The target is a protein tyrosine phosphatase from Actinomycetota: MKILVLCTGNSCRSQMAQGWLENFSNEIEVYSAGIKPAEKVNPFAIEAMDSFGIDISSYLTNNVEDYKSFAFDLVITVCDNAKESCPVVFDQVETIHESFPDPVNYEGTDDEKLKFYVEVSTRIRDWVQVILIEKDLIKDN

The starting binder is a nanobody of 115 residues: QVQLQESGGGLVQAGGSLRLSCAASGSIADINSMTWYRQAPGKQREWVATMYRFLDTEYASSVEGRFTLSRDNAKNTVYLQMNSLKPEDTAVYYCNLRRRRTDYWGQGTQVTVSS

The two are predicted to dock like this:
């Protein structure tokens, strides 16, 4: 099963979602991309996922335009802009959506920011786990 | 670079208590998570509990309410308080510390709970 996770910048939410999806199953192929990709994965997202033993430090940001020829079984959007701006080529692909706060906008000390990235990550974890259980890709134990 | 030493294991009667210690050779103040695992003979390693820097501690359902994690940053030590012990808790207990995407493991301490 091939899954595309889409957000605007592909630096935080979609990267953390990809990390969780890959952590839950070795039998799915997971890709992530942005409508307007940032230059790199956000260091706070990398550190937040490290709390859970998940290493996303080698992940890259990708442009959704580079995936228009790929055949995906599922598209997951994690922000409203990605849902609204999803390329038309994916209109016939099953899409699942949830809007998560953009942690880049959170103001505070580095520790306060990191805490918020961790909190957003747990919401994403719980959500993608439900998706995988409902699709019979992992067990509900 | 980080060395871990577990201690506090031993033989105890069912219903008894033990406190395991995991002493680190360096500071644990900025560690994102610390985890206890256990492994009984012939079984796969089982997750017991994880202490997080920014989240509430999580416990396996089999130990919740009986086991408590705590830490002493001044001593660079994490503790696992195990109460109401059962024969099923018999295992080698391993401490794991995760720092900068690297896992560090102790050698383990044996816990044996007799009926």
């Amino acid at each position: 099963m091939k899954i595309l996770v889409l957000c605007t910048g592909n630096s935080c939410r979609s990267q953390m979602a990809q990390g969780w999806l890959e952590n839950f199953s070795n039998e799915i192929e997971v890709y992530s991309a942005g409508i307007k990709p940032a230059e790199k994965v956000n260091p706070f997202a990398i550190e937040a996922m490290d709390s859970f033993g998940i290493d996303i430090s080698s992940y890259l940001t990708n442009n959704v335009e580079d995936y228009k020829s790929f055949a995906f079984d599922l598209v997951i959007t994690v922000c409203d802009n990605a849902k609204e701006s999803c390329p038309v080529v994916f209109d016939q692909v099953e899409t699942i959506h949830e809007s998560f706060p953009d942690p880049v906008n959170y103001e505070g000390t580095d520790d306060e920011k990191l805490k918020f990235y961790v909190e957003v990550s747990t919401r994403i974890r719980d959500w993608v786990q439900v998706i995988l259980i409902e699709k019979d890709l992992i067990k509900d134990n | 670079q980080v060395q871990l030493q577990e201690s506090g294991g031993g033989l105890v009667q069912a219903g008894g208590s033990l406190r395991l210690s995991c002493a680190a050779s360096g500071s644990i103040a900025d560690i994102n998570s610390m985890t206890w695992y256990r492994q009984a003979p012939g079984k796969q390693r089982e997750w017991v509990a994880t202490m997080y820097r920014f989240l509430d501690t999580e416990y396996a359902s089999s130990v919740e309410g009986r086991f408590t994690l705590s830490r002493d940053n001044a001593k660079n030590t994490v503790y696992l308080q195990m109460n109401s012990l059962k024969p099923e808790d018999t295992a080698v207990y391993y401490c794991n510390l995760r720092r900068r995407r690297t896992d560090y493991w102790g050698q383990g301490t044996q816990v044996t709970v007799s009926s």

The site is mostly helical. The target's acidic Glu47 and Asp50 lie beside Ser51, while its Phe52, Leu114 and Val118 offer a hydrophobic surface, with charged Asp111 and Arg125 also within reach. Numbering runs sequentially along each chain, without an antibody scheme. Structures and binding changes alike come from a computational model, and none is measured.

The first mutant has histidine in place of Arg101, a CDR3 residue that rests against the target's Asp55 and Ser57 and hydrogen-bonds to Asp50 through its own backbone. We'd expect weaker binding than the starting design's. No reliable pose emerges, but a shorter, mostly neutral side chain probably suits these acidic surroundings less well.

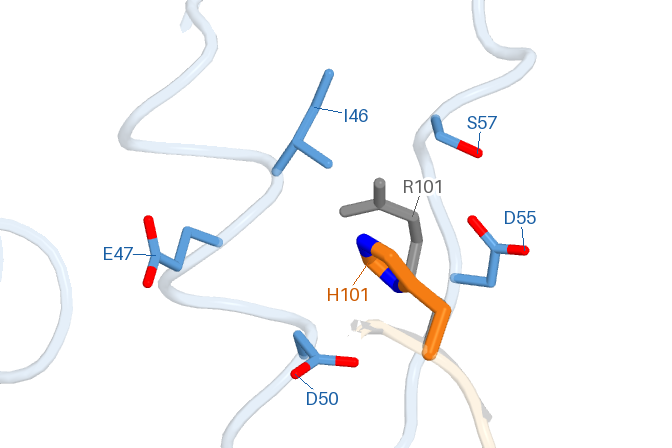
Histidine in place of Arg101 near target Glu47, Asp50, Asp55 and Ser57, with the old side chain gray, the new one orange and target residues blue. Each close-up shows one of several predicted models, with close polar atoms joined by dashes; a bond that most other predictions lack is treated as absent in the text.

Next comes histidine in place of Arg53, which forms a salt bridge from CDR2 to the target's Asp111. Predicted engagement falls sharply. The model cannot place this binder with confidence; histidine likely lacks the reach and charge to keep the bridge.

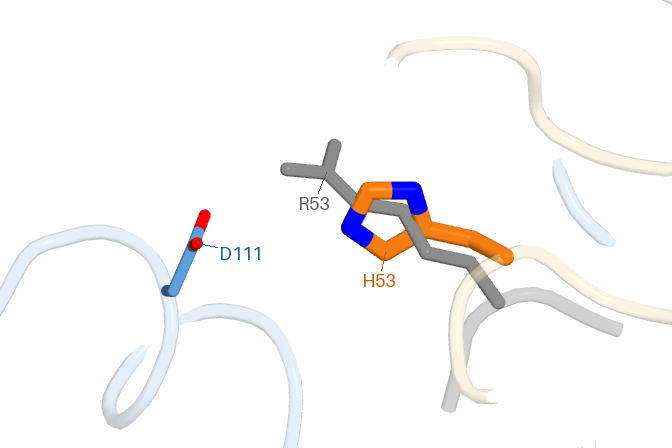
Histidine in place of Arg53, overlaid on the earlier pose beside target Asp111.

One mutant pairs threonine in place of Asn32 with aspartate in place of Phe54. In CDR1, Asn32 hydrogen-bonds to the target's Glu47 and Asp50 and touches Ser51; in CDR2, Phe54 lies against the target's Asp111, Leu114 and Lys115. This binder is predicted to engage far less tightly. Its contacts are uncertain. A carboxylate near Asp111 could be repelled, though either mutation may be responsible.

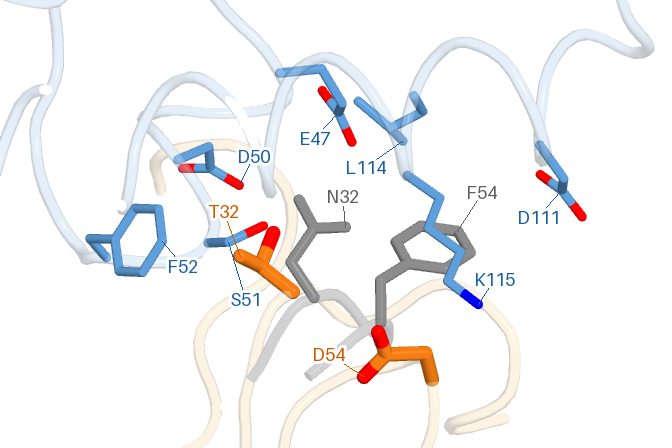
Threonine in place of Asn32 and aspartate in place of Phe54, overlaid on the earlier pose near target Glu47, Asp50, Asp111 and Leu114.

Another has aspartate in place of Glu58, the CDR2 salt-bridge partner of target Arg125, and asparagine in place of Arg100, a CDR3 residue that only grazes target Asp50. It is expected to attach much less firmly. With no dependable pose, we can only suspect that the shorter acid struggles to reach Arg125.

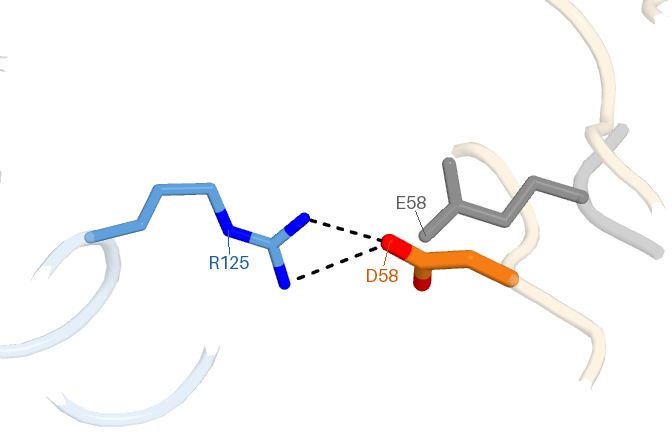
Aspartate in place of Glu58, with target Arg125.

Now take glycine in place of Ser33, which hydrogen-bonds from CDR1 to the backbone of target Ser51, with tyrosine in place of Arg100, at the fringe of target Asp50. Per the model, binding moves steeply downward. The pose is unresolved: glycine may loosen the loop, or the ring may fit poorly.

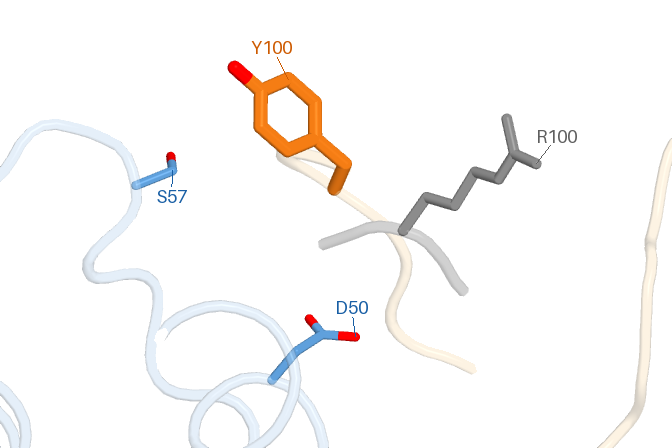
Tyrosine in place of Arg100, overlaid on the earlier pose near target Asp50 and Ser57.

Phenylalanine in place of Leu55 comes with lysine in place of Arg101. In CDR2, Leu55 nestles against the target's Phe52, Val118 and Thr122, while Arg101 meets its Asp50, Asp55 and Ser57. We'd expect far weaker binding. No trustworthy contacts emerge, but lysine keeps the charge, so side-chain shape at either position is a plausible cause.

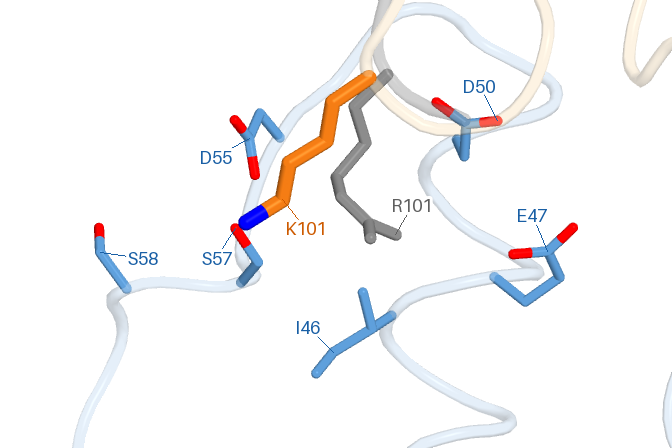
Lysine in place of Arg101, overlaid on the earlier pose near target Glu47, Asp50, Asp55 and Ser57.

The next pairing is tryptophan in place of Phe54, which touches target Asp111, Leu114 and Lys115, and glutamine in place of Arg101, beside target Asp50 and Asp55. Modelled engagement is greatly reduced, and the binder finds no convincing position. Extra bulk, lost charge or both could explain it.

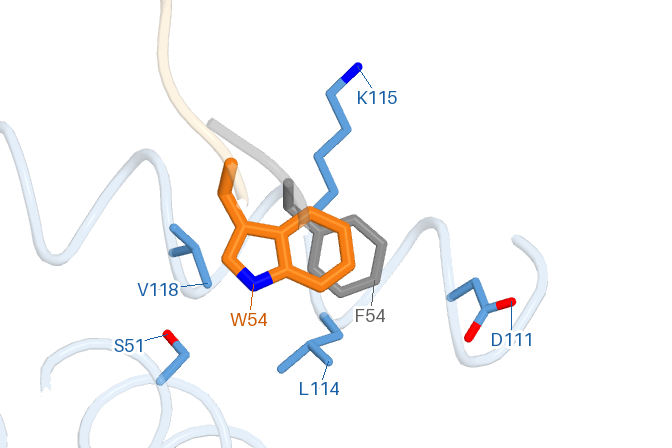
Tryptophan in place of Phe54, among target Ser51, Asp111, Leu114, Lys115 and Val118.

Proline in place of Tyr52 changes a CDR2 residue that leans on the target's Phe52. The mutant is predicted to hold the target far less tightly. Its pose is uncertain, but proline removes the aromatic ring and constrains the backbone, which may distort CDR2.

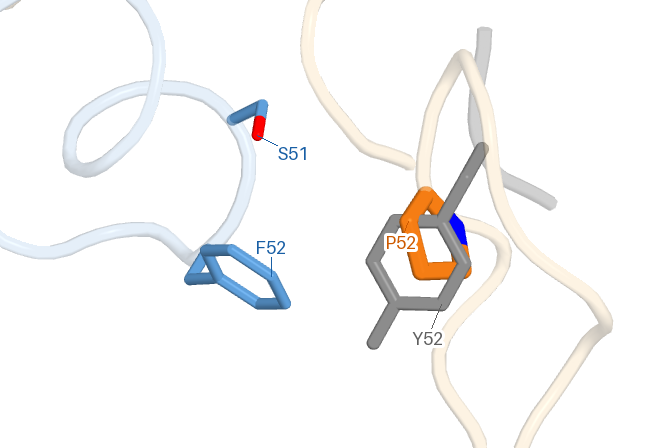
Proline in place of Tyr52, facing target Ser51 and Phe52.

Glutamate in place of Phe54 and tryptophan in place of Glu58 alter the ring beside target Asp111, Leu114 and Lys115 and the partner of target Arg125. Attachment is expected to be much less firm. There is no reliable structure to inspect, though charging a hydrophobic contact and removing a salt bridge could each be costly. The starting design remains the best so far.

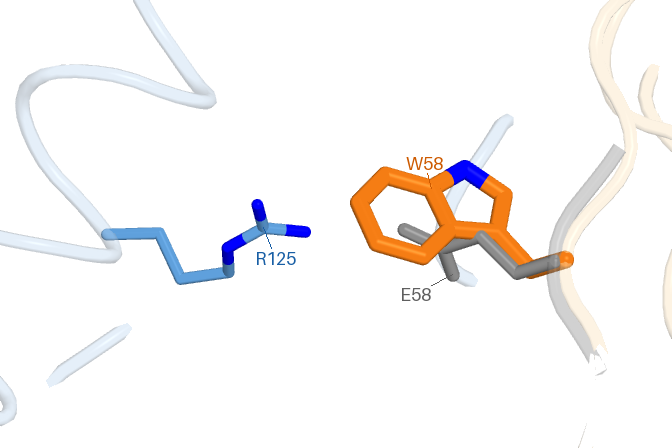
Tryptophan in place of Glu58, overlaid on the earlier pose beside target Arg125.

Consider tyrosine in place of Asn32, which contacts target Glu47, Asp50 and Ser51, with histidine in place of Tyr52, which contacts target Phe52. Per the model, binding moves upward, and both mutations are carried forward.

Tyr32 keeps the hydrogen bond to Glu47, gives up the one to Asp50, and lies against Glu47 and Ser51. His52 hydrogen-bonds to Ser51 and touches the target's Phe52 and Val118. Elsewhere, the binder's Phe54 trades target Asp111 for Val118, its Ser33 loses the bond to Ser51, and its Arg101 leaves target Ser57. Rings that combine packing with hydrogen bonding may suit this partly polar surface, but neither mutation can be credited alone.

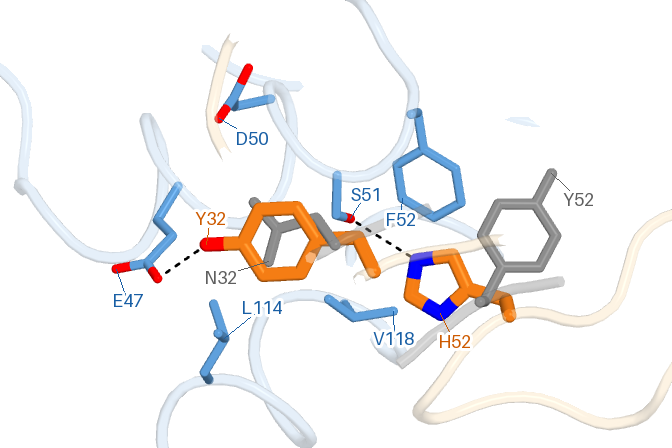
Tyrosine in place of Asn32 and histidine in place of Tyr52, with target Glu47, Ser51, Phe52 and Val118.

On this background comes serine in place of Arg100, which only brushes target Asp50. We'd expect binding on par with the best design so far, and the mutation is not kept. Ser100 hydrogen-bonds to Asp50, perhaps just offsetting the loss of positive charge near an acid.

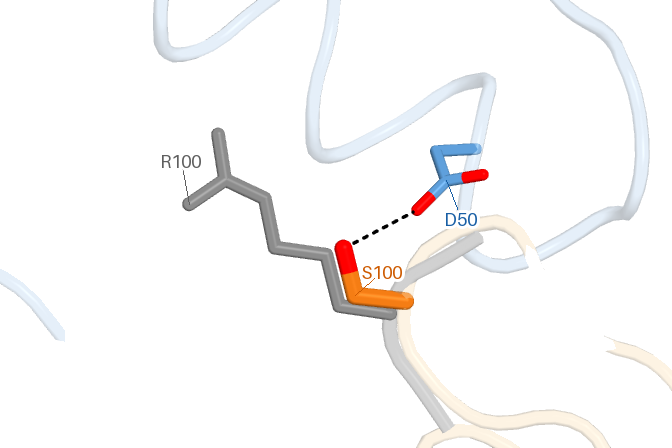
Serine in place of Arg100, beside target Asp50.

Isoleucine in place of Leu55 reshapes the side chain that meets target Phe52, Val118 and Thr122. Predicted engagement improves, making this the best design so far. Of those partners, Ile55 retains only Phe52, so the contacts do not explain the gain.

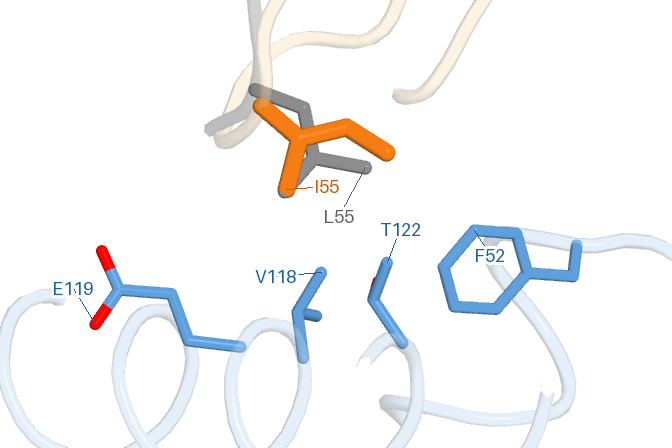
Isoleucine in place of Leu55, with target Phe52, Val118, Glu119 and Thr122.

The next mutant has phenylalanine in place of Tyr32 and alanine in place of Arg98. Tyr32 hydrogen-bonds to target Glu47; Arg98, in CDR3, forms a salt bridge with target Asp50, bonds to its backbone and touches Gly53. This binder is predicted to engage far less tightly and is set aside. It has no well-defined pose, and the missing hydroxyl, the missing guanidinium group or both may be the cause.

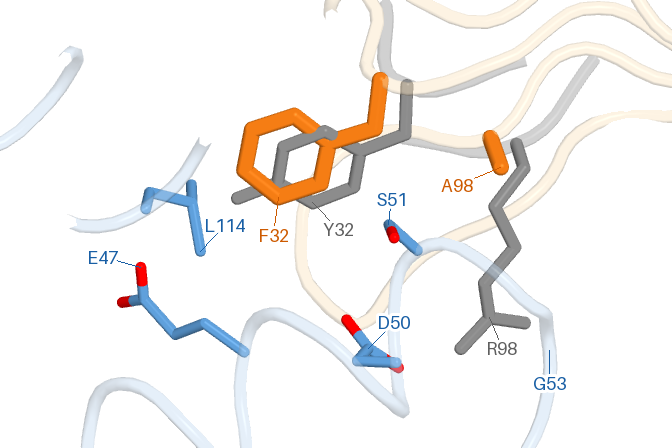
Phenylalanine in place of Tyr32 and alanine in place of Arg98, with target Glu47, Asp50, Ser51 and Gly53.

Alanine in place of Met34 is combined with serine in place of Arg100. Met34, in CDR1, has no consistent target contact, while Arg100 by now lies against target Glu47 in a salt bridge. The binder is expected to attach more firmly, and both mutations are kept.

Ala34 also makes no lasting contact. Ser100 hydrogen-bonds to Glu47, and the binder's Arg101 gains salt bridges to Glu47 and Asp50. The smaller side chains may let the loops settle differently. Serine alone made little difference on an earlier background, so the gain may depend on Ala34 or on the changed context.

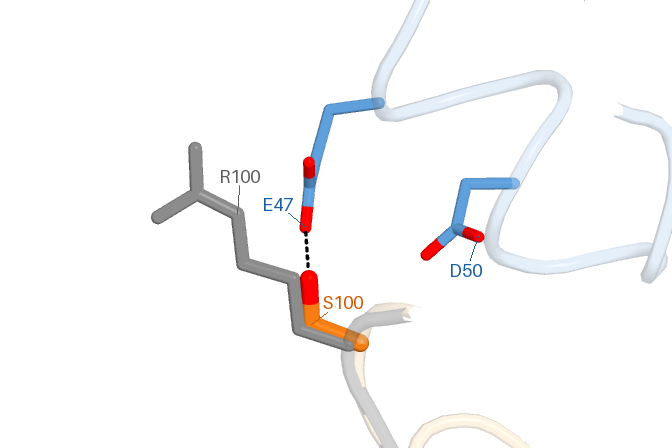
Serine in place of Arg100, with target Glu47 and Asp50.

Tyrosine in place of Ser33, now scarcely in contact with target Ser51, accompanies lysine in place of Arg53, the partner of target Asp111. Per the model, binding drops far below that of the best design so far. Yet Tyr33 reaches the target's Ser51, Leu114 and Val118, and Lys53 keeps the salt bridge. The losses lie elsewhere in the binder: His52 leaves Val118, Ser100 loses its bond to target Glu47, and Arg101 its bridge to target Asp50. The bulky ring may shift the binder, though lysine's shorter reach could also contribute.

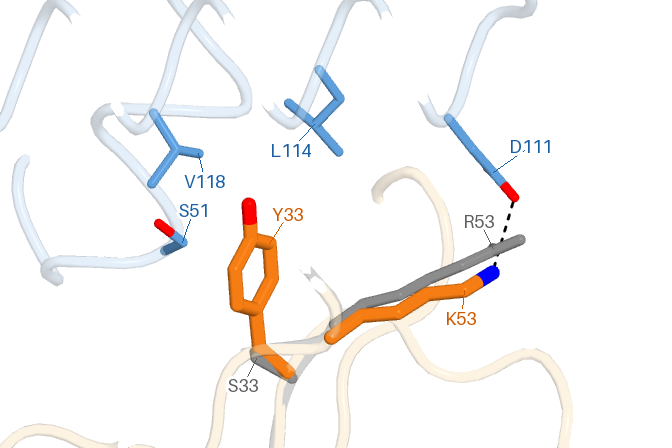
Tyrosine in place of Ser33 and lysine in place of Arg53, with the old binder overlaid on the new pose near target Ser51, Asp111, Leu114 and Val118.

The best design overall carries Tyr32, Ala34, His52, Ile55 and Ser100. Its interface is confidently modelled, and its predicted binding is far stronger than the starting design's: QVQLQESGGGLVQAGGSLRLSCAASGSIADIYSATWYRQAPGKQREWVATMHRFIDTEYASSVEGRFTLSRDNAKNTVYLQMNSLKPEDTAVYYCNLRRSRTDYWGQGTQVTVSS

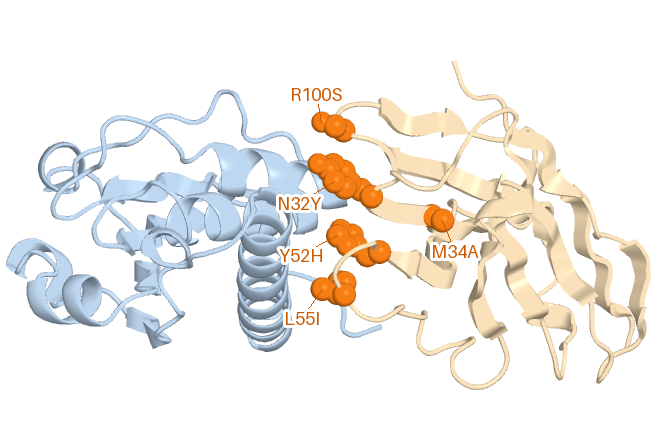
The final complex, with the target pale blue, the binder pale orange and side chains that differ from the start as orange spheres.

Against the target's Glu47, Asp50 and Ser51, the predictions favor positive charge and hydrogen bonding: arginines at binder positions 98 and 101, and polar rings at 32 and 52. Serine at 100 is favored in company with alanine at 34. The hydrophobic surface of target Phe52, Leu114 and Val118 suits phenylalanine at 54 and isoleucine at 55. Long, charged side chains, Arg53 and Glu58, pair with the target's Asp111 and Arg125, and the binder's framework Ser61 hydrogen-bonds to the backbone of target Asn141.

The predictions argue against proline at binder position 52 and histidine at 53 or 101. Other warnings are less certain because they come from paired mutations, notably acids or tryptophan at 54, phenylalanine at 55, glycine or tyrosine at 33, and replacing Glu58 or Arg98. Added bulk is best treated with caution, since a side chain can touch more of this target while its neighbors lose their contacts.